# A minibinder for the UPF0301 protein Mmol_0638

Target, Mmol_0638 from Betaproteobacteria: MSLDNINLTGHFLIAMPNLADPYFAKSVTFICTHSEEGAMGIVINRPTDMNYETLFDKINIKLEDTAIANSPVLFGGPVQPERGFVLHEPCGDWDSSIIINDKTALTTSKDILEAVAVGTGPKKLLFSLGYAGWTPNQLEQEIVQNSWLSVQAKDTDTLNKILFETPHEAQFNVAMSLLGFDPAMLSDIAGHA

Starting binder, 63 residues: SEEDEEEELKEIQRMMYEVWVELWDGNEKVAIEIIERLLERLPKYFPPYYKSFKKLLEKLKKQ

In silico complex, binder last:
């Protein structure tokens, strides 16, 4: 069976305990694109202590939507860490978007942040600085080496709940539960090798 | 100490965020100054980010 034809777009990657890179330990990454050219994802459980109220205040934009004011800015990965990436639902019509599925998109243009601030943007969003990137064949090789478990939510409602309604500290355990694993089993698997 | 290390990690995270803020406003000179200080700290605490910020610094200085 060849992994060359797999497409993990819209899947979660769960870092295995034996992953050598400490930055990704216990991380959950949502794959936004996966093709022969490589992959791009957002680490969703790496919040900062900066929230959207502070984000918009520092760029002198009044945030009128108080429901999202306490949402944290995320570190989505080390590629282009100076740029903002907005994972959101619904897809909408933004200047620079990647459509992930029929409800979910990743937008990099400033227009979405400006719309969110005045209440005309998507109500469900994650703002990330940077992204996680894989060169061609790299993600496939890392999966063969058991660095990641991949899992897809059963439907878009479940995906939505994990992305936008699940506390970041719980996302690892919730993603593991999609596979039928108790989180404690992951530690046992590494210890019994 | 562990408390000093935790505060250093938070300070580095805030500096990375401030680079985004300054570039949003078009303040490339300020962003350059922040990046230069970041590059001294990133190898120990955020190794994957070092190459990305080094590349960004080089790009901004060539303008």
């Amino acid at each position: 069976m060849s992994l060359d034809n797999i497409n993990l777009t819209g899947h979660f990657l769960i870092a295995m305990p034996n992953l050598a890179d400490p930055y990704f330990a216990k991380s959950v990454t949502f794959i936004c694109t996966h093709s022969e050219e490589g992959a791009m994802g957002i680490v969703i459980n790496r919040p900062t202590d900066m929230n959207y109220e502070t984000l918009f205040d520092k760029i002198n934009i009044k945030l009128e939507d108080t429901a999202i004011a306490n949402s944290p800015v995320l570190f989505g990965g080390p590629v282009q860490p100076e740029r903002g990436f907005v994972l959101h639902e619904p897809c909408g019509d933004w200047d620079s978007s990647i459509i992930i599925n029929d409800k979910t998109a990743l937008t990099t243009s400033k227009d979405i942040l400006e719309a969110v601030a005045v209440g005309t943007g998507p109500k469900k969003l994650l703002f990330s600085l940077g992204y996680a990137g894989w060169t061609p064949n790299q993600l496939e090789q890392e999966i063969v080496q058991n660095s990641w478990l991949s899992v897809q939510a059963k439907d878009t409602d479940t995906l939505n709940k994990i992305l936008f309604e699940t506390p970041h500290e719980a996302q690892f355990n919730v993603a593991m539960s999609l596979l039928g694993f108790d989180p404690a089993m992951l530690s046992d698997i590494a210890g019994h090798a | 100490s562990e408390e000093d290390e935790e505060e250093e990690l938070k300070e580095i995270q805030r500096m990375m965020y401030e680079v985004w803020v300054e570039l949003w406003d078009g303040n490339e000179k300020v962003a350059i100054e922040i990046i230069e200080r970041l590059l001294e700290r990133l190898p120990k605490y955020f190794p994957p980010y070092y190459k990305s910020f080094k590349k960004l610094l080089e790009k901004l200085k060539k303008q």

The binder's first helix lies across a largely nonpolar target patch that includes M50, L55, I59, F75, L113, F127 and L129. Its third helix meets target Y23 and the loop from G77 to E82. All structures and binding effects here are computed, and none comes from experiment. Each design mutates the template, meaning the best design so far.

## 1. Y17M and V21I

Binder Y17 packs against target M50, L55, K58 and L129 and hydrogen-bonds to the L55 backbone, while V21 touches K58. The change is predicted to help binding, and this design becomes the template. M17 gives up the hydrogen bond and contacts target T48, M50, F75 and L129, and I21 adds M50. Together, the aliphatic side chains probably fit this nonpolar surface better.

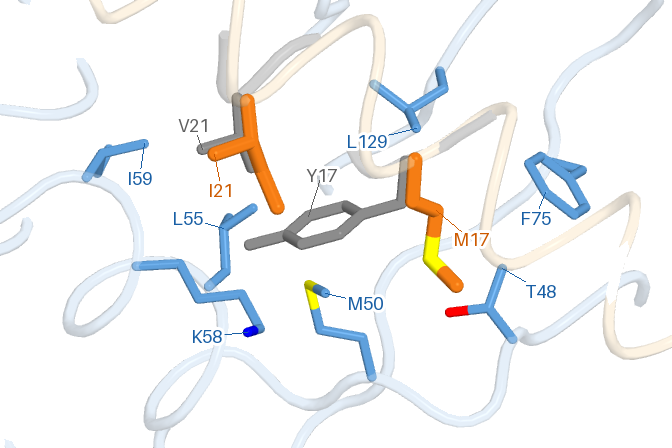
Y17M and V21I near target M50, L55, K58 and F75, with old side chains gray, new ones orange and target residues blue. Here and below, any dashes link polar atoms that lie close in one sampled model; the text follows the consensus of the predictions, so the two can differ.

## 2. W24F, Y49V and L56W

Binder W24 rests on target I59, I61, K110 and L113. Binder Y49 hydrogen-bonds to target Y23 and the G77 backbone, and L56 touches E82. Predicted binding deteriorates sharply. No reliable pose emerges, so the cause is unclear, though valine cannot make the tyrosine's side-chain hydrogen bonds.

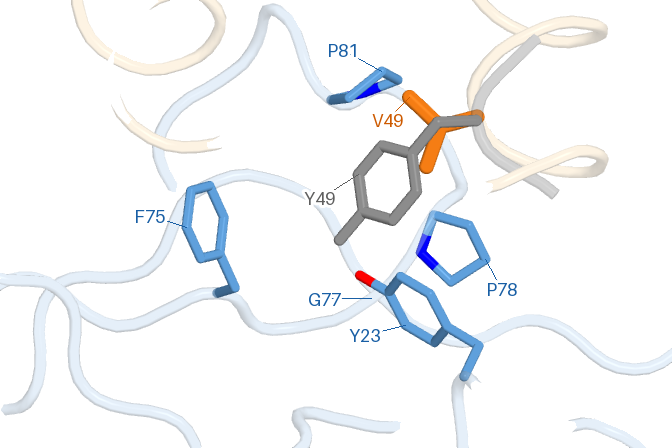
Y49V with target Y23, G77, P78 and P81.

## 3. Q13H and F46M

Binder Q13 lies against target F75, and F46 grazes target Y23. Here the mutations greatly lower predicted binding. H13 still meets F75, while M46 has no lasting target contact. These small differences do not explain so large a drop.

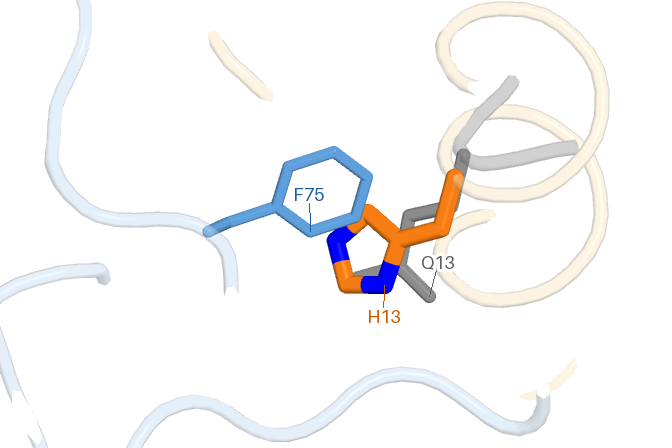
Q13H beside target F75.

## 4. E5R, W20F and W24E

Binder E5 has no regular target contact. W20 sits among target L55, I59, R83, L113, F127 and L129, and W24 covers the neighboring patch around I61. This form is expected to grip the target far less tightly. Its placement is uncertain, but a carboxylate at 24 may be costly beside nonpolar side chains.

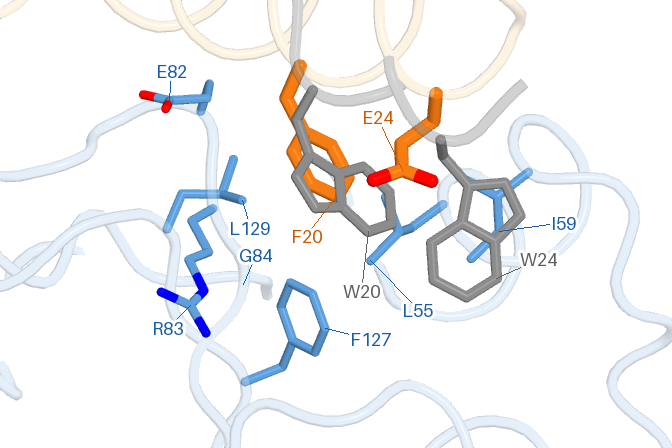
W20F and W24E, with target L55, I59, F127 and L129.

## 5. Q13Y and F53E

Binder Q13 contacts target F75, and F53 packs against target P81. In predicted binding, this design is far inferior to the template. The complex cannot be modelled with confidence. Trading a ring for a charge beside P81 may be responsible, but so may the bulk added at 13.

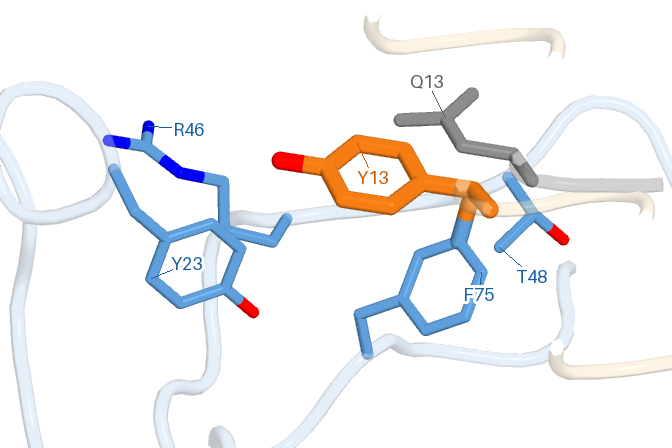
Q13Y with target Y23, R46, T48 and F75.

## 6. Q13E and W20F

Binder Q13 leans on target F75, and W20 fills the pocket around target L55, F127 and L129. The predicted advantage goes to the variant, which becomes the template. E13 retains F75. F20 keeps L55, R83, F127 and L129, exchanging I59 and L113 for E82, and binder W24 gains a hydrogen bond to the target I59 backbone. The smaller ring may seat the helix better, although neither mutation is tested alone. W20F now seems an unlikely sole cause of the loss in design 4.

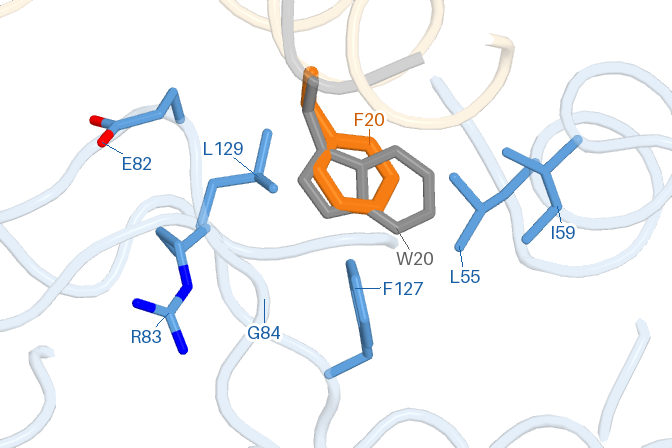
W20F among target L55, R83, F127 and L129.

## 7. E13W and F20L

Binder E13 touches target F75, while F20 contacts target L55, E82, R83, F127 and L129. The change is predicted to hurt binding badly. W13 spreads onto target Y23 and R46, but L20 loses L55, R83 and F127, and binder W24 loses its hydrogen bond. Leucine probably underfills the pocket, and extra contact at its edge does not appear to compensate.

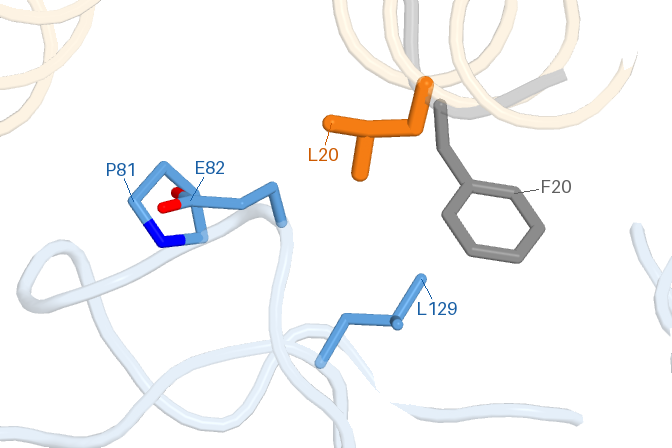
F20L near target P81, E82 and L129, with the template overlaid on the variant's pose.

## 8. F20V and L56F

Binder F20 occupies the target pocket at L55, F127 and L129, and L56 lies against target E82. Modelled binding deteriorates steeply. The binder shifts, V20 reaches only E82, and F56 finds no new partner. Valine looks too short to anchor the helix.

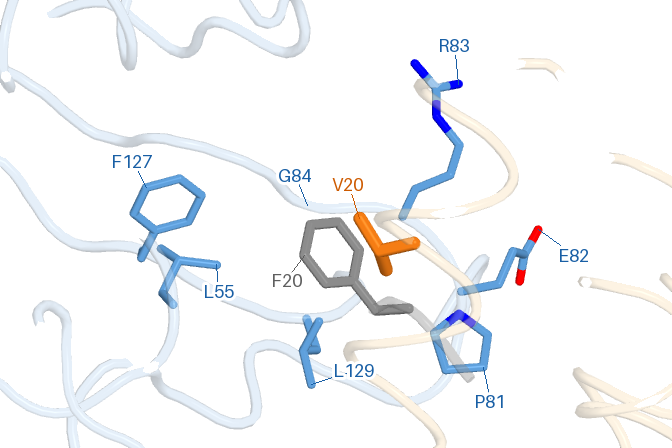
F20V with target L55, E82, F127 and L129.

## 9. E13D and D25T

Binder E13 contacts target F75, and D25 skims target K58, I59 and N60. Here the mutations keep predicted binding steady, and the template stays. D13 keeps F75 and forms a salt bridge with target R46. T25 packs against I59, while binder W24 loses its backbone hydrogen bond to that residue. The gains and loss may cancel.

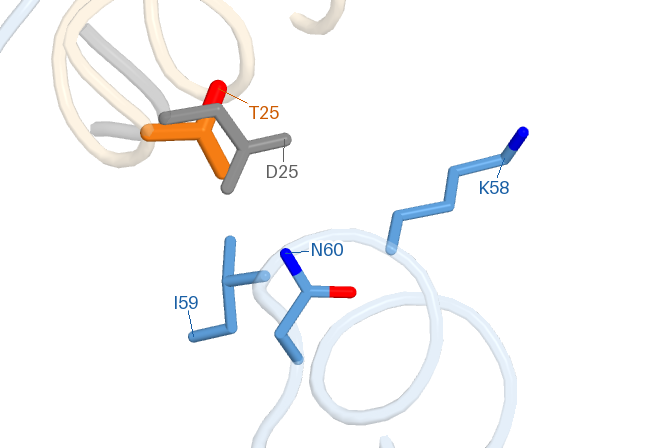
D25T beside target K58, I59 and N60.

## 10. M17V, F46L and F53Y

Binder M17 contacts target T48, M50, F75 and L129, F46 rests on target Y23, and F53 on P81. This form is predicted to grip the target more tightly and becomes the template. V17 and Y53 keep their predecessors' partners, while L46 only brushes Y23 and R46. Binder I21 gains target L55 and I59, although Y49 loses its hydrogen bond to G77. A compact valine may let the first helix settle closer, but the three mutations cannot be separated.

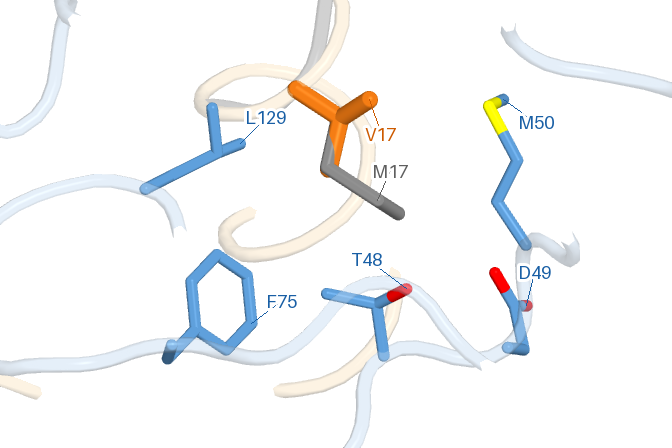
M17V with target T48, M50, F75 and L129.

## 11. F20I and L46T

Binder F20 packs against target L55, R83, F127 and L129, and L46 lightly touches target Y23 and R46. The mutations presumably make the binder inferior to the template in binding. T46 meets Y23, but the pose moves and I20 contacts P81, E82 and L129. Binder W24 picks up target M50 and L55, while R14 loses its salt bridge to target D49. Again, an aliphatic residue at 20 seems unable to hold the helix in place.

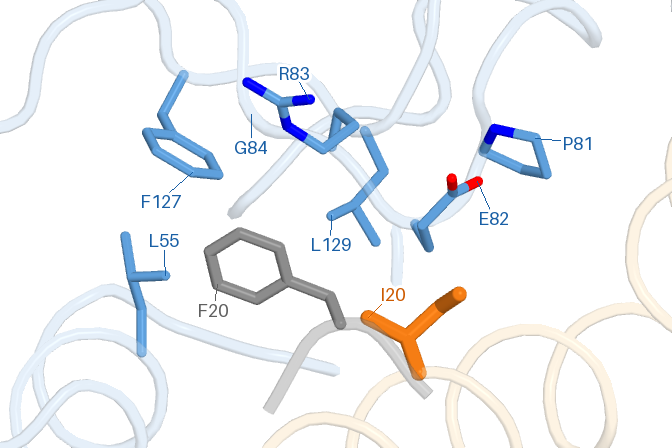
F20I with target L55, P81, F127 and L129.

## 12. L23F, L46G and Y49K

Binder L23 touches target E82, and L46 sits at the interface margin. Binder Y49 hydrogen-bonds to target Y23 and packs along G77, P78 and P81. The template has a large predicted advantage in this comparison. F23 keeps E82, G46 has no stable contact, and K49 retains only Y23 and P78. Binder V17 also loses target T48 and F75. Flexible lysine probably replaces the ring poorly, and glycine may loosen the binder's loop.

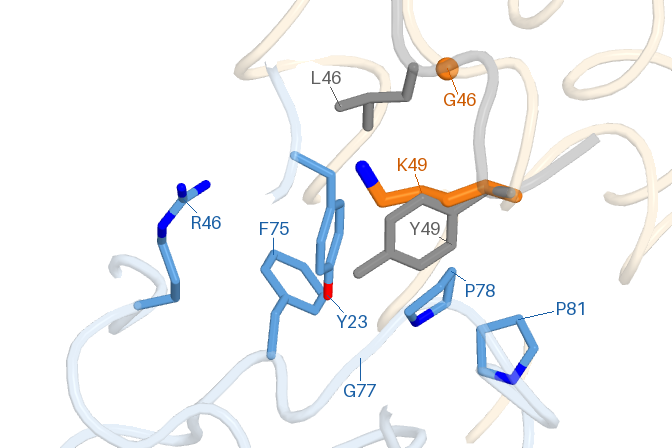
Y49K and L46G with target Y23, R46, P78 and P81.

## 13. W24R, Y49L and S52W

Binder W24 covers target I59, I61, K110 and L113, Y49 sits between target Y23 and the proline-containing loop, and S52 hydrogen-bonds to the P78 backbone. The change is expected to hurt binding severely. The binder docks differently, with R24 at target F24 and E142, L49 on F75, and W52 on Y23 and F75. Removing the hydrogen-bonding groups at 49 and 52 while adding bulk may disfavor the original pose.

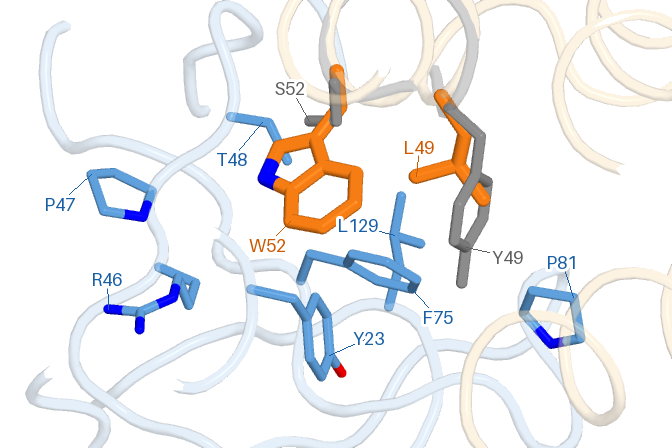
Y49L and S52W near target Y23, F75 and P81, with the template overlaid on the variant's pose.

## 14. E11S and D25N

Binder E11 makes no persistent target contact, and D25 just reaches target K58, I59 and N60. Predicted binding remains comparable, so neither mutation is kept. S11 also lacks a partner, while N25 hydrogen-bonds to N60 and the K58 backbone. Such peripheral bonds may do little more than replace bonds to water.

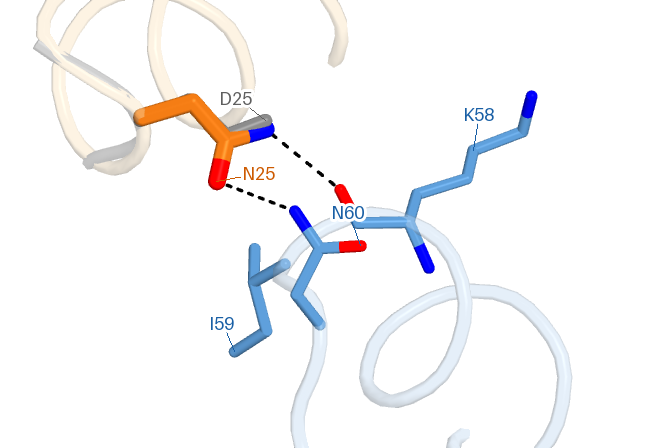
D25N beside target K58, I59 and N60.

## 15. E13H, Y49F and L56M

In this template, binder E13 touches target F75 and forms a salt bridge with R46. Y49 hydrogen-bonds to target Y23, and L56 contacts E82. Here the mutations lower computed binding. H13 and F49 preserve the packing but lose the salt bridge and hydrogen bond, while M56 adds target P81. The missing polar interactions are a plausible cause, and histidine at 13 also accompanies the drop in design 3.

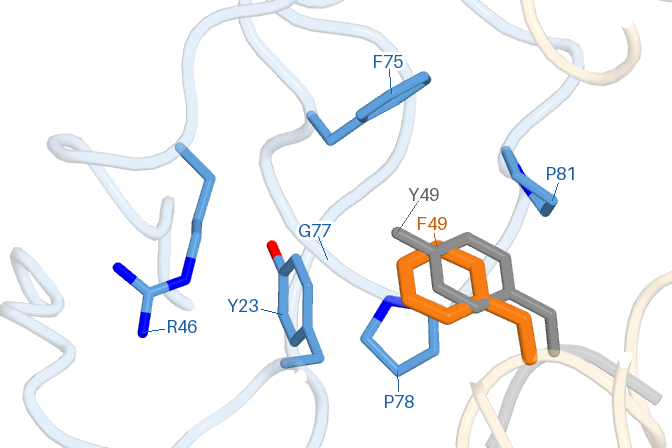
Y49F with target Y23, G77, P78 and P81.

## 16. W24Q and D25N

Binder W24 packs against target I59, I61, K110 and L113, with D25 at the rim near K58 and N60. This form is predicted to grip the target about as tightly, and the template stays. Q24 keeps only I59, and N25 repeats its hydrogen bonds from design 14. Since D25N appears neutral there, the tryptophan's broad contact seems dispensable in this setting.

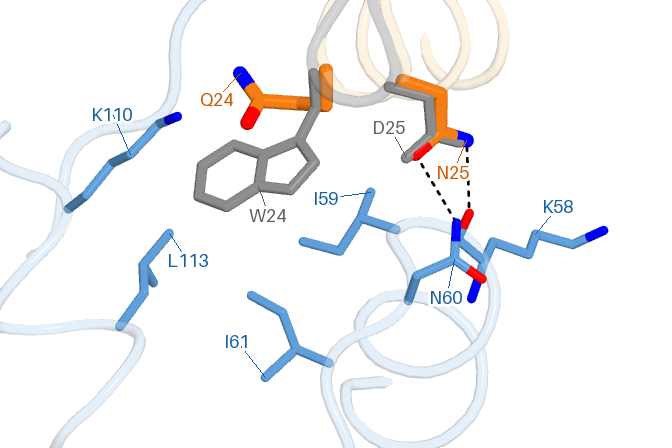
W24Q and D25N with target K58, I59, N60 and L113.

## The final design and what the target favors

Design 10 is the best overall, with a confidently modelled interface and far stronger predicted binding than the start. It carries Q13E, Y17V, W20F, V21I, F46L and F53Y.

Final sequence: SEEDEEEELKEIERMMVEVFIELWDGNEKVAIEIIERLLERLPKYLPPYYKSYKKLLEKLKKQ

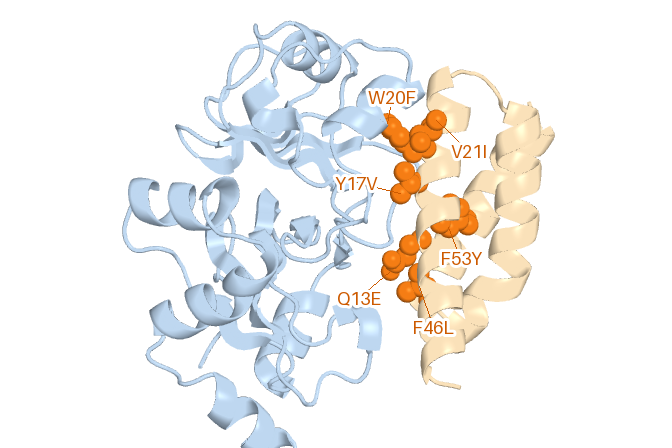
The final complex, with the target pale blue, the binder pale orange and side chains that differ from the start as orange spheres.

Because mutations come in groups, each positional preference is an inference. On the first helix, the predictions favor phenylalanine at binder position 20, against target L55, F127 and L129, flanked by valine at 17 and isoleucine at 21 around target M50. They favor an acid at 13 near target R46, and the best design retains binder R14 paired with target D49. On the third helix, they favor tyrosine at 49 for both packing and its hydrogen bond to target Y23, with S52 at the P78 backbone and an aromatic ring at 53 on P81.

Binder positions 11 and 25 appear tolerant, and 24 accepts glutamine alongside D25N. The predictions argue against aliphatic residues at 20, histidine or larger rings at 13, charges at 24 or 53, and any tested replacement of Y49.